# Designing a minibinder against ribosomal protein L17

The target is protein L17 of the large (50S) ribosomal subunit, from Bacteria candidate phyla. Its site is a mostly helical surface where lysines and arginines mix with aromatic and aliphatic residues.

Target sequence: MRHRKNTKKFKRTEEDRKRLWTDLSRGLINSPEGRIETFTTRAKWFRPKFERLVTLVKKAGDDQVLAYRRLRKYLPEKESRIMIEKIVPKFNKREGGYTKQFHIKYDFDTQDKSIVLLTD

Starting 64-residue binder: SPEDQARANSAIRRLRARLESGDLDDDEIEELLDEIMMAGMHSDVDESAEIQRIIAAGLAALKQ

Structure prediction before any mutation:
Amino acid sequence: MRHRKNTKKFKRTEEDRKRLWTDLSRGLINSPEGRIETFTTRAKWFRPKFERLVTLVKKAGDDQVLAYRRLRKYLPEKESRIMIEKIVPKFNKREGGYTKQFHIKYDFDTQDKSIVLLTD
Amino acid sequence: SPEDQARANSAIRRLRARLESGDLDDDEIEELLDEIMMAGMHSDVDESAEIQRIIAAGLAALKQ
């Protein structure tokens, strides 16, 4: 099957951005310290959408099938299960603010980087 | 992109209309939230404070 360049260009841009978001999410979810490092602009774009997923899992309550179904739209199977079983339960009593962002200052470089971490 | 912004704006208008009607269908609200989420993942869609409030209201409207 041939892919048309113009159509594929728009789809590829969408796929590239979604893949970036998915990769950042997988990094955060799989992090033993619950943290990732990325460019500050990526962190600002990433965090609200990740936090919305946490809310969607919480709104599913005890219905783990619904929670899983909601997450699988955005995350692979492994990371979806980790979200339900390990990450979101830590936020049982918290209403919002599931991540924090801290700018990183490197002496040798003016790179605009941030750490994103899961809130306790 | 202007196309992603237009898609997000359309979904946000429809979400607001559903919230204002008071006839809330969880599946429809979730679908609209998904459309907004996906548009934002594909581009730097502008989310003003008003848009953020509409999204939060949609999330809150989902039944537990």

All structures and binding outcomes here are computed, and none has been checked by experiment. Each variant is made from, and compared with, the best design so far, called the reference.

## The end of helix 2 and the loops

What does H42S do at the end of the binder's helix 2?

Prediction: The variant is more likely to bind, by the model, and becomes the reference. His42 lies against target Glu14 and Lys18, whereas serine keeps only Glu14. Nearby, binder Asp44 gains a salt bridge to target Arg17, which may explain the benefit.

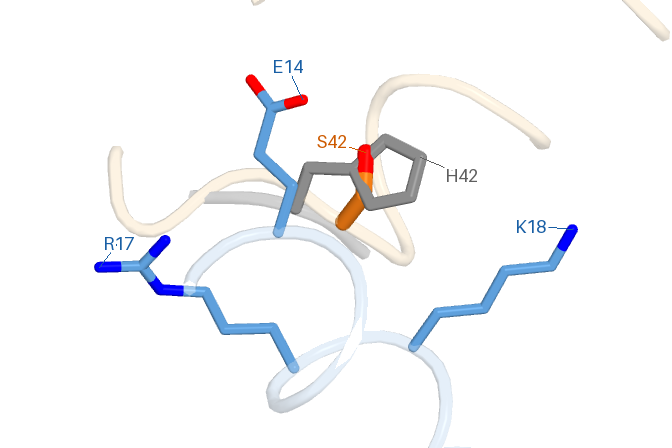
H42S, with the old side chain gray, the new one orange, and target Glu14, Arg17 and Lys18 blue. Only one of the repeated predictions is pictured each time, with dashes for its possible hydrogen bonds; the text goes by what most predictions agree on, which may be fewer bonds.

How does S42N+D44E+L62W compare?

Prediction: Expected binding is about the same, so the reference stays. Asn42 shifts from target Glu14 to Arg17, and Glu44 leaves Arg17 for target Leu20, Trp45 and Arg42. Trp62, in the binder's tail, adds packing against target Leu56, Lys59 and Arg70, but binder Glu30 loses its salt bridge to Arg70. Gains and losses may cancel.

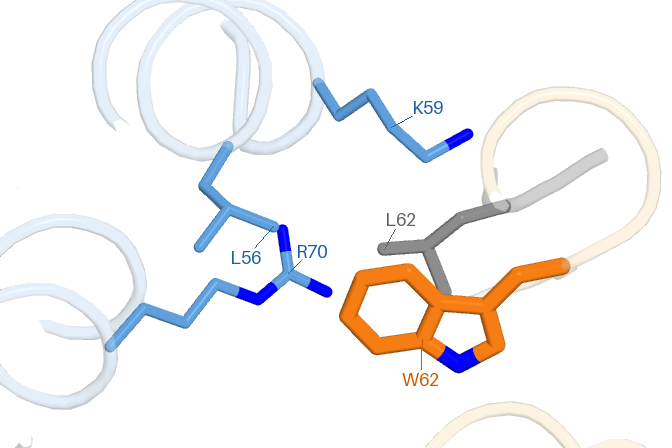
L62W beside target Leu56, Lys59 and Arg70.

What about S42A alone?

Prediction: The model finds binding about equally likely, and Ser42 stays. Alanine still touches target Glu14 and adds a backbone hydrogen bond with Arg17, suggesting that the serine hydroxyl is dispensable.

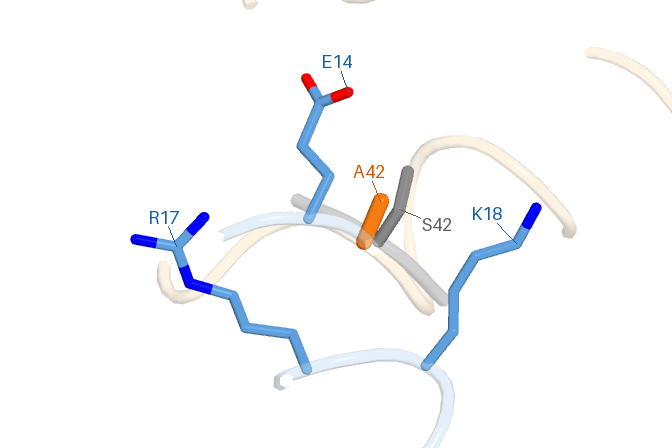
S42A beside target Glu14, Arg17 and Lys18.

What follows from G40A+S42D+L62G?

Prediction: A much weaker binder is expected, and the variant is dropped. It cannot be placed reliably on the target, so its contacts are unknown. Asp42 might repel target Glu14, but no single mutation can be blamed.

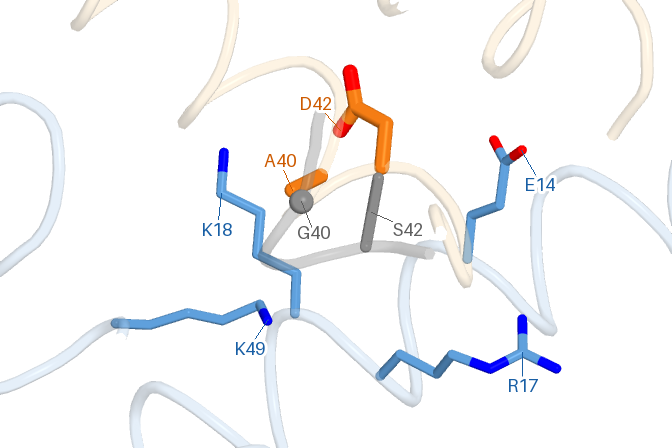
S42D and G40A on the reference pose, with target Glu14, Arg17, Lys18 and Lys49.

## The face of helix 2 and the loop charges

How does D34V, within helix 2, affect binding?

Prediction: This variant is expected to be a stronger binder and is carried forward. Asp34 forms a salt bridge with target Lys73 and a hydrogen bond with Tyr74, while valine only grazes them. Binder Ser42 gains a backbone hydrogen bond with target Arg17, but the contacts do not readily explain the improvement.

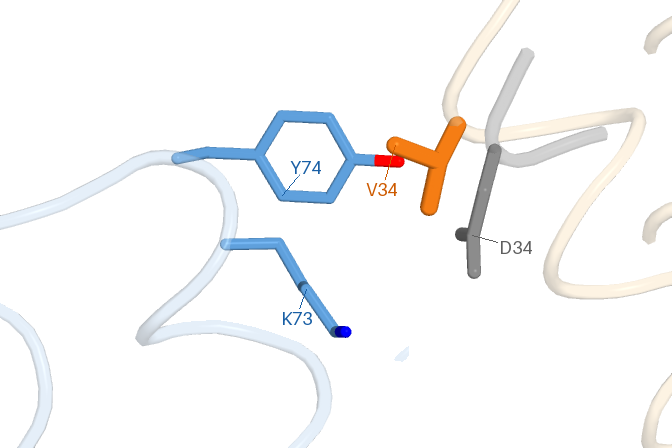
D34V beside target Lys73 and Tyr74.

What happens with M41I+S42R+E47D?

Prediction: Binding becomes more likely, by the model, and all three mutations enter the reference. Met41 touches target Trp21, Lys49 and Tyr74; the branched isoleucine sits against Lys18 and Trp21. Arg42 reaches target Lys18 as well as Glu14, and the backbone bond with Arg17 passes to binder Ser43. Asp47 keeps the salt bridges to target Lys49 and Arg52. The individual contributions cannot be separated.

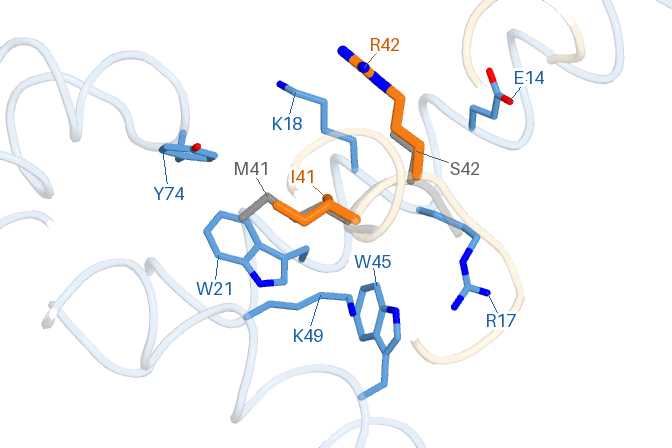
M41I and S42R among target Glu14, Arg17, Lys18, Trp21, Trp45, Lys49 and Tyr74.

Where does G40E+D47E+Q64R stand?

Prediction: A stronger binder is expected, and this becomes the reference. Glu40, like glycine, only skims target Trp45 and Lys49, and Glu47 keeps both salt bridges. Gln64 hardly meets the target, but Arg64 rests against target Leu66, pairs with Asp63 and makes a backbone hydrogen bond with Arg70. This new anchor plausibly helps, though the variant does not isolate it.

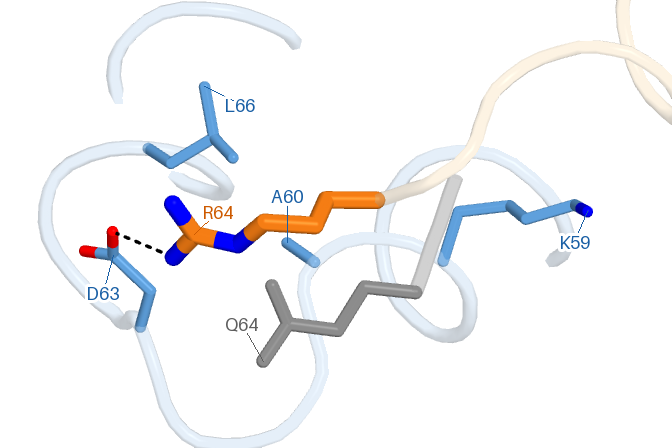
Q64R beside target Lys59, Ala60, Asp63 and Leu66.

What is the effect of M37R in helix 2?

Prediction: The variant is far less likely to bind, by the model, and is set aside. Met37 nestles against target Arg52 and Tyr74; with arginine, no dependable complex emerges. A positive charge probably fits poorly in a packing site bordered by basic residues.

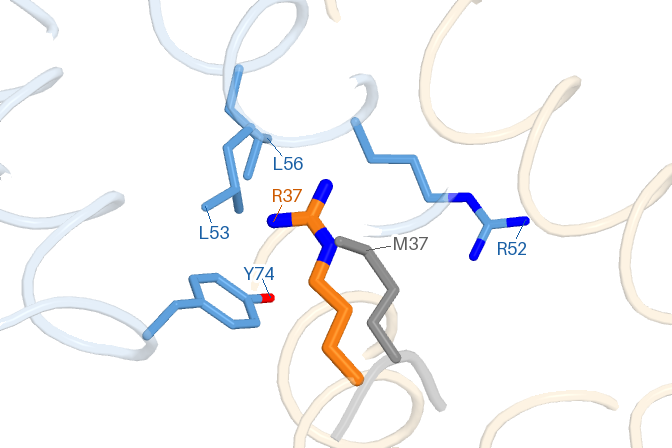
M37R on the reference pose, with target Arg52, Leu53, Leu56 and Tyr74.

And E47P, in the loop after helix 2?

Prediction: Expected binding is much weaker, so Glu47 stays. Proline cannot form the salt bridges to target Lys49 and Arg52 and may also distort the loop. Binder Arg64 loses its hold on target Asp63 too, and a new bridge from binder Glu40 to target Arg52 apparently cannot compensate.

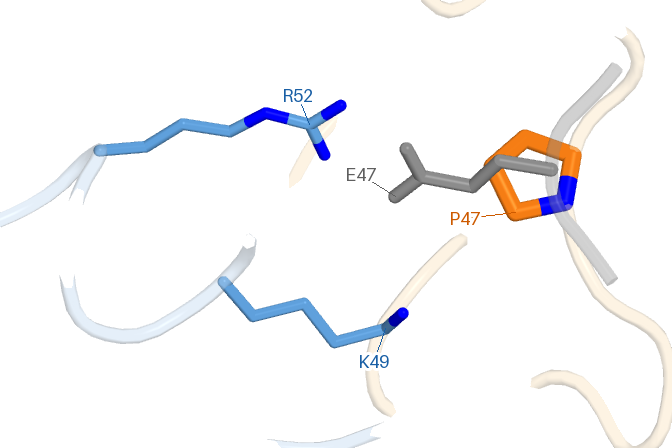
E47P beside target Lys49 and Arg52.

What does V34D+R42H+R64Q do?

Prediction: The model makes binding far less likely, and the reference holds. All three positions return to their starting residues. Asp34 recovers its polar bonds to target Lys73 and Tyr74, but His42 lacks arginine's contact with target Lys18, and Gln64 gives up target Asp63, Leu66 and Arg70. The result agrees with the earlier gains without singling out a cause.

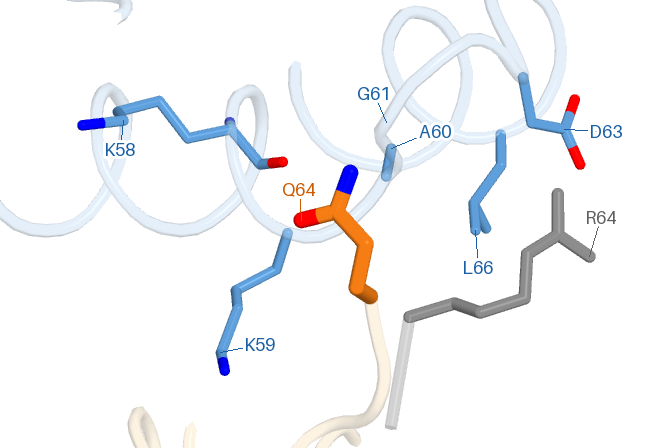
R64Q with target residues including Lys58, Lys59, Asp63 and Leu66.

## The tail and the helical contacts

How does L62D fare in the tail?

Prediction: It is expected to be a much weaker binder and is discarded. Leu62 leans on target Lys59 and shares a backbone hydrogen bond with it, while the aspartate variant has no trustworthy placement. Nonpolar bulk seems to matter more here than a charge opposite to the lysine's.

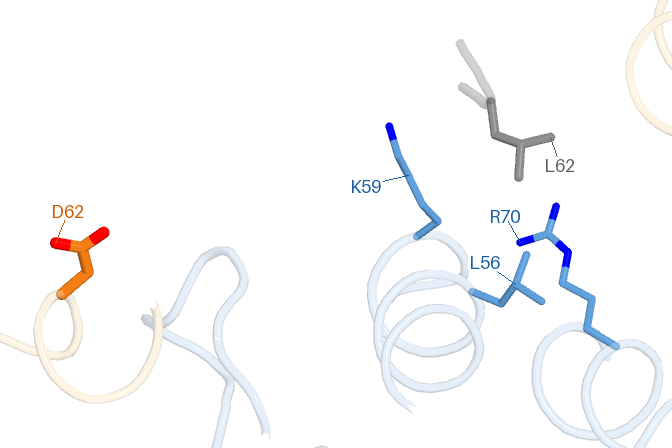
L62D on the reference pose, with target Leu56, Lys59 and Arg70.

What about L62I at the same position?

Prediction: Binding is less likely, by the model, so leucine stays. Isoleucine preserves both contacts with target Lys59, yet binder Leu59 loses its packing against target Thr55, as does binder Arg64 against target Asp63. Branching nearer the backbone may shift the tail.

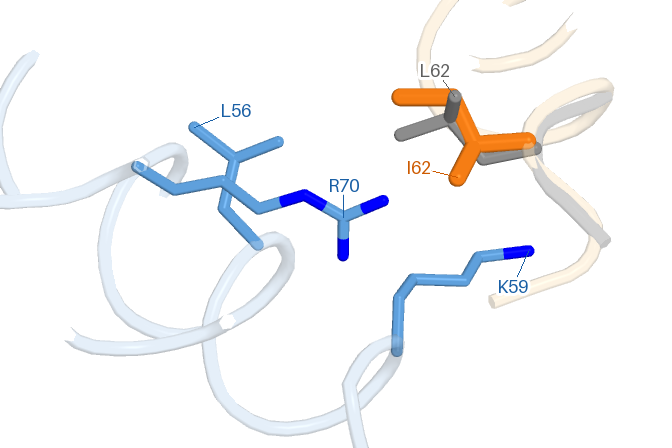
L62I beside target Leu56, Lys59 and Arg70.

What comes of L33Y+E40Q+R64I?

Prediction: A far weaker binder is expected, and the reference is unchanged. The model settles on no reliable arrangement. Binder Leu33 and Glu40 make little target contact in the reference, while isoleucine cannot replace Arg64's salt bridge to target Asp63. That loss may contribute, as may the other mutations.

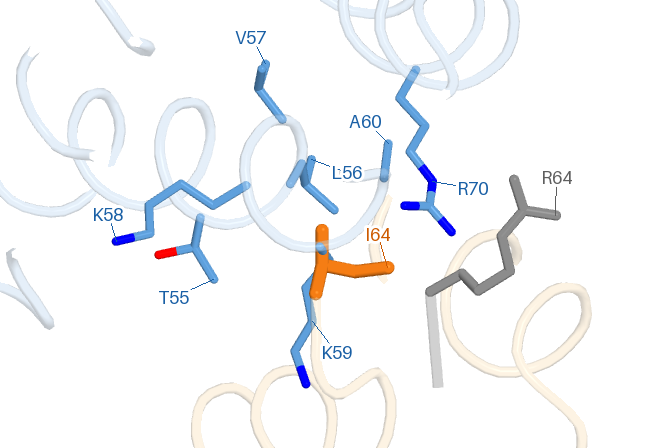
R64I on the reference pose, with target Thr55 through Ala60 and Arg70.

How does M38Y in helix 2 compare?

Prediction: By the model, it is much less likely to bind, and Met38 is retained. Methionine fits against target Lys18 and Tyr74, whereas tyrosine yields no convincing complex. A rigid ring may be too bulky for that space.

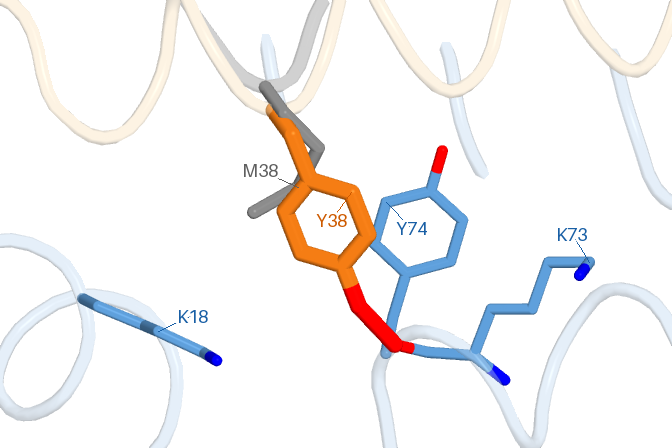
M38Y beside target Lys18, Lys73 and Tyr74.

What does I55M do in helix 3?

Prediction: Expected binding is essentially unchanged, and Ile55 stays. Both side chains lie against target Arg52, so either nonpolar shape appears adequate.

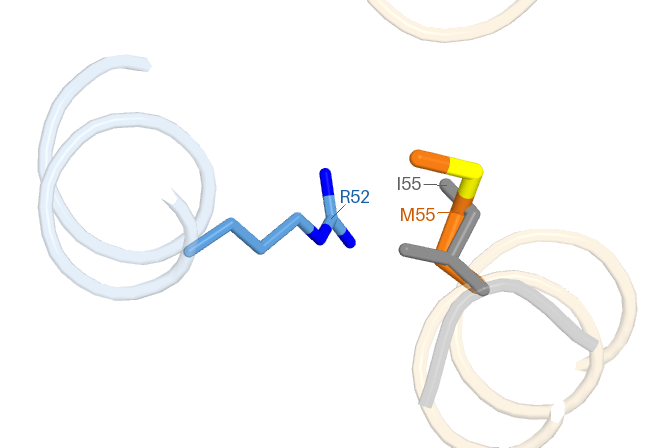
I55M beside target Arg52.

What happens with R64H?

Prediction: The variant is expected to be a weaker binder and is not kept. Histidine only brushes the surface, losing the salt bridge to target Asp63, the packing against Leu66 and the backbone bond with Arg70. This single mutation suggests that arginine's reach and charge matter.

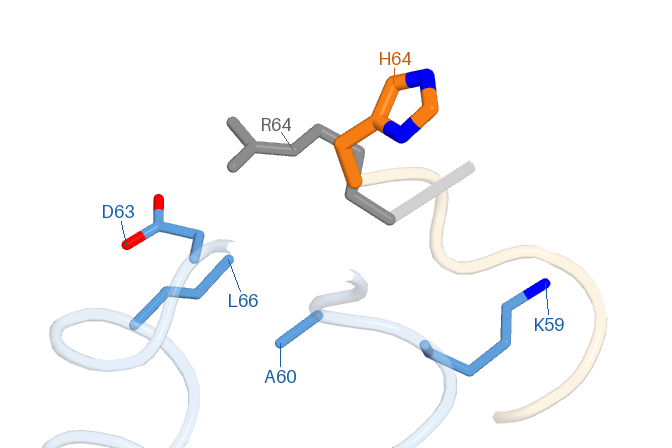
R64H beside target Lys59, Ala60, Asp63 and Leu66.

## The whole interface

The best design carries D34V+G40E+M41I+H42R+Q64R. It is expected to be a far stronger binder than the start, and its interface is modelled with confidence.

Final sequence: SPEDQARANSAIRRLRARLESGDLDDDEIEELLVEIMMAEIRSDVDESAEIQRIIAAGLAALKR

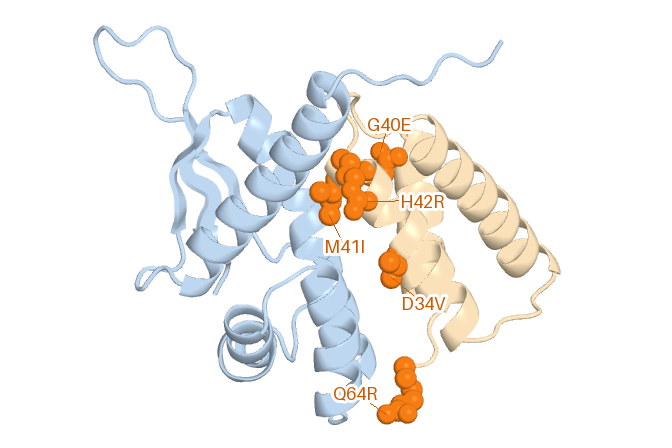
The final complex, with the target pale blue, the binder pale orange and the side chains that differ from the start as orange spheres.

The predictions favor a nonpolar face on binder helix 2: Val34, Met37, Met38 and Ile41 against target Trp21, Tyr74 and the surrounding basic side chains. On binder helix 3, isoleucine or methionine at 55 covers target Arg52. Binder Leu59, never varied, extends that packing to target Thr55 and Leu56.

Around this core, they favor an acid at binder position 47 for target Lys49 and Arg52, leucine at 62 against target Lys59, and arginine at 64 for target Asp63. Binder position 42 accepts several side chains, with arginine in the best design. The binder substitutions to avoid, by the model, are arginine at 37, tyrosine at 38, proline at 47, aspartate or isoleucine at 62, and histidine at 64.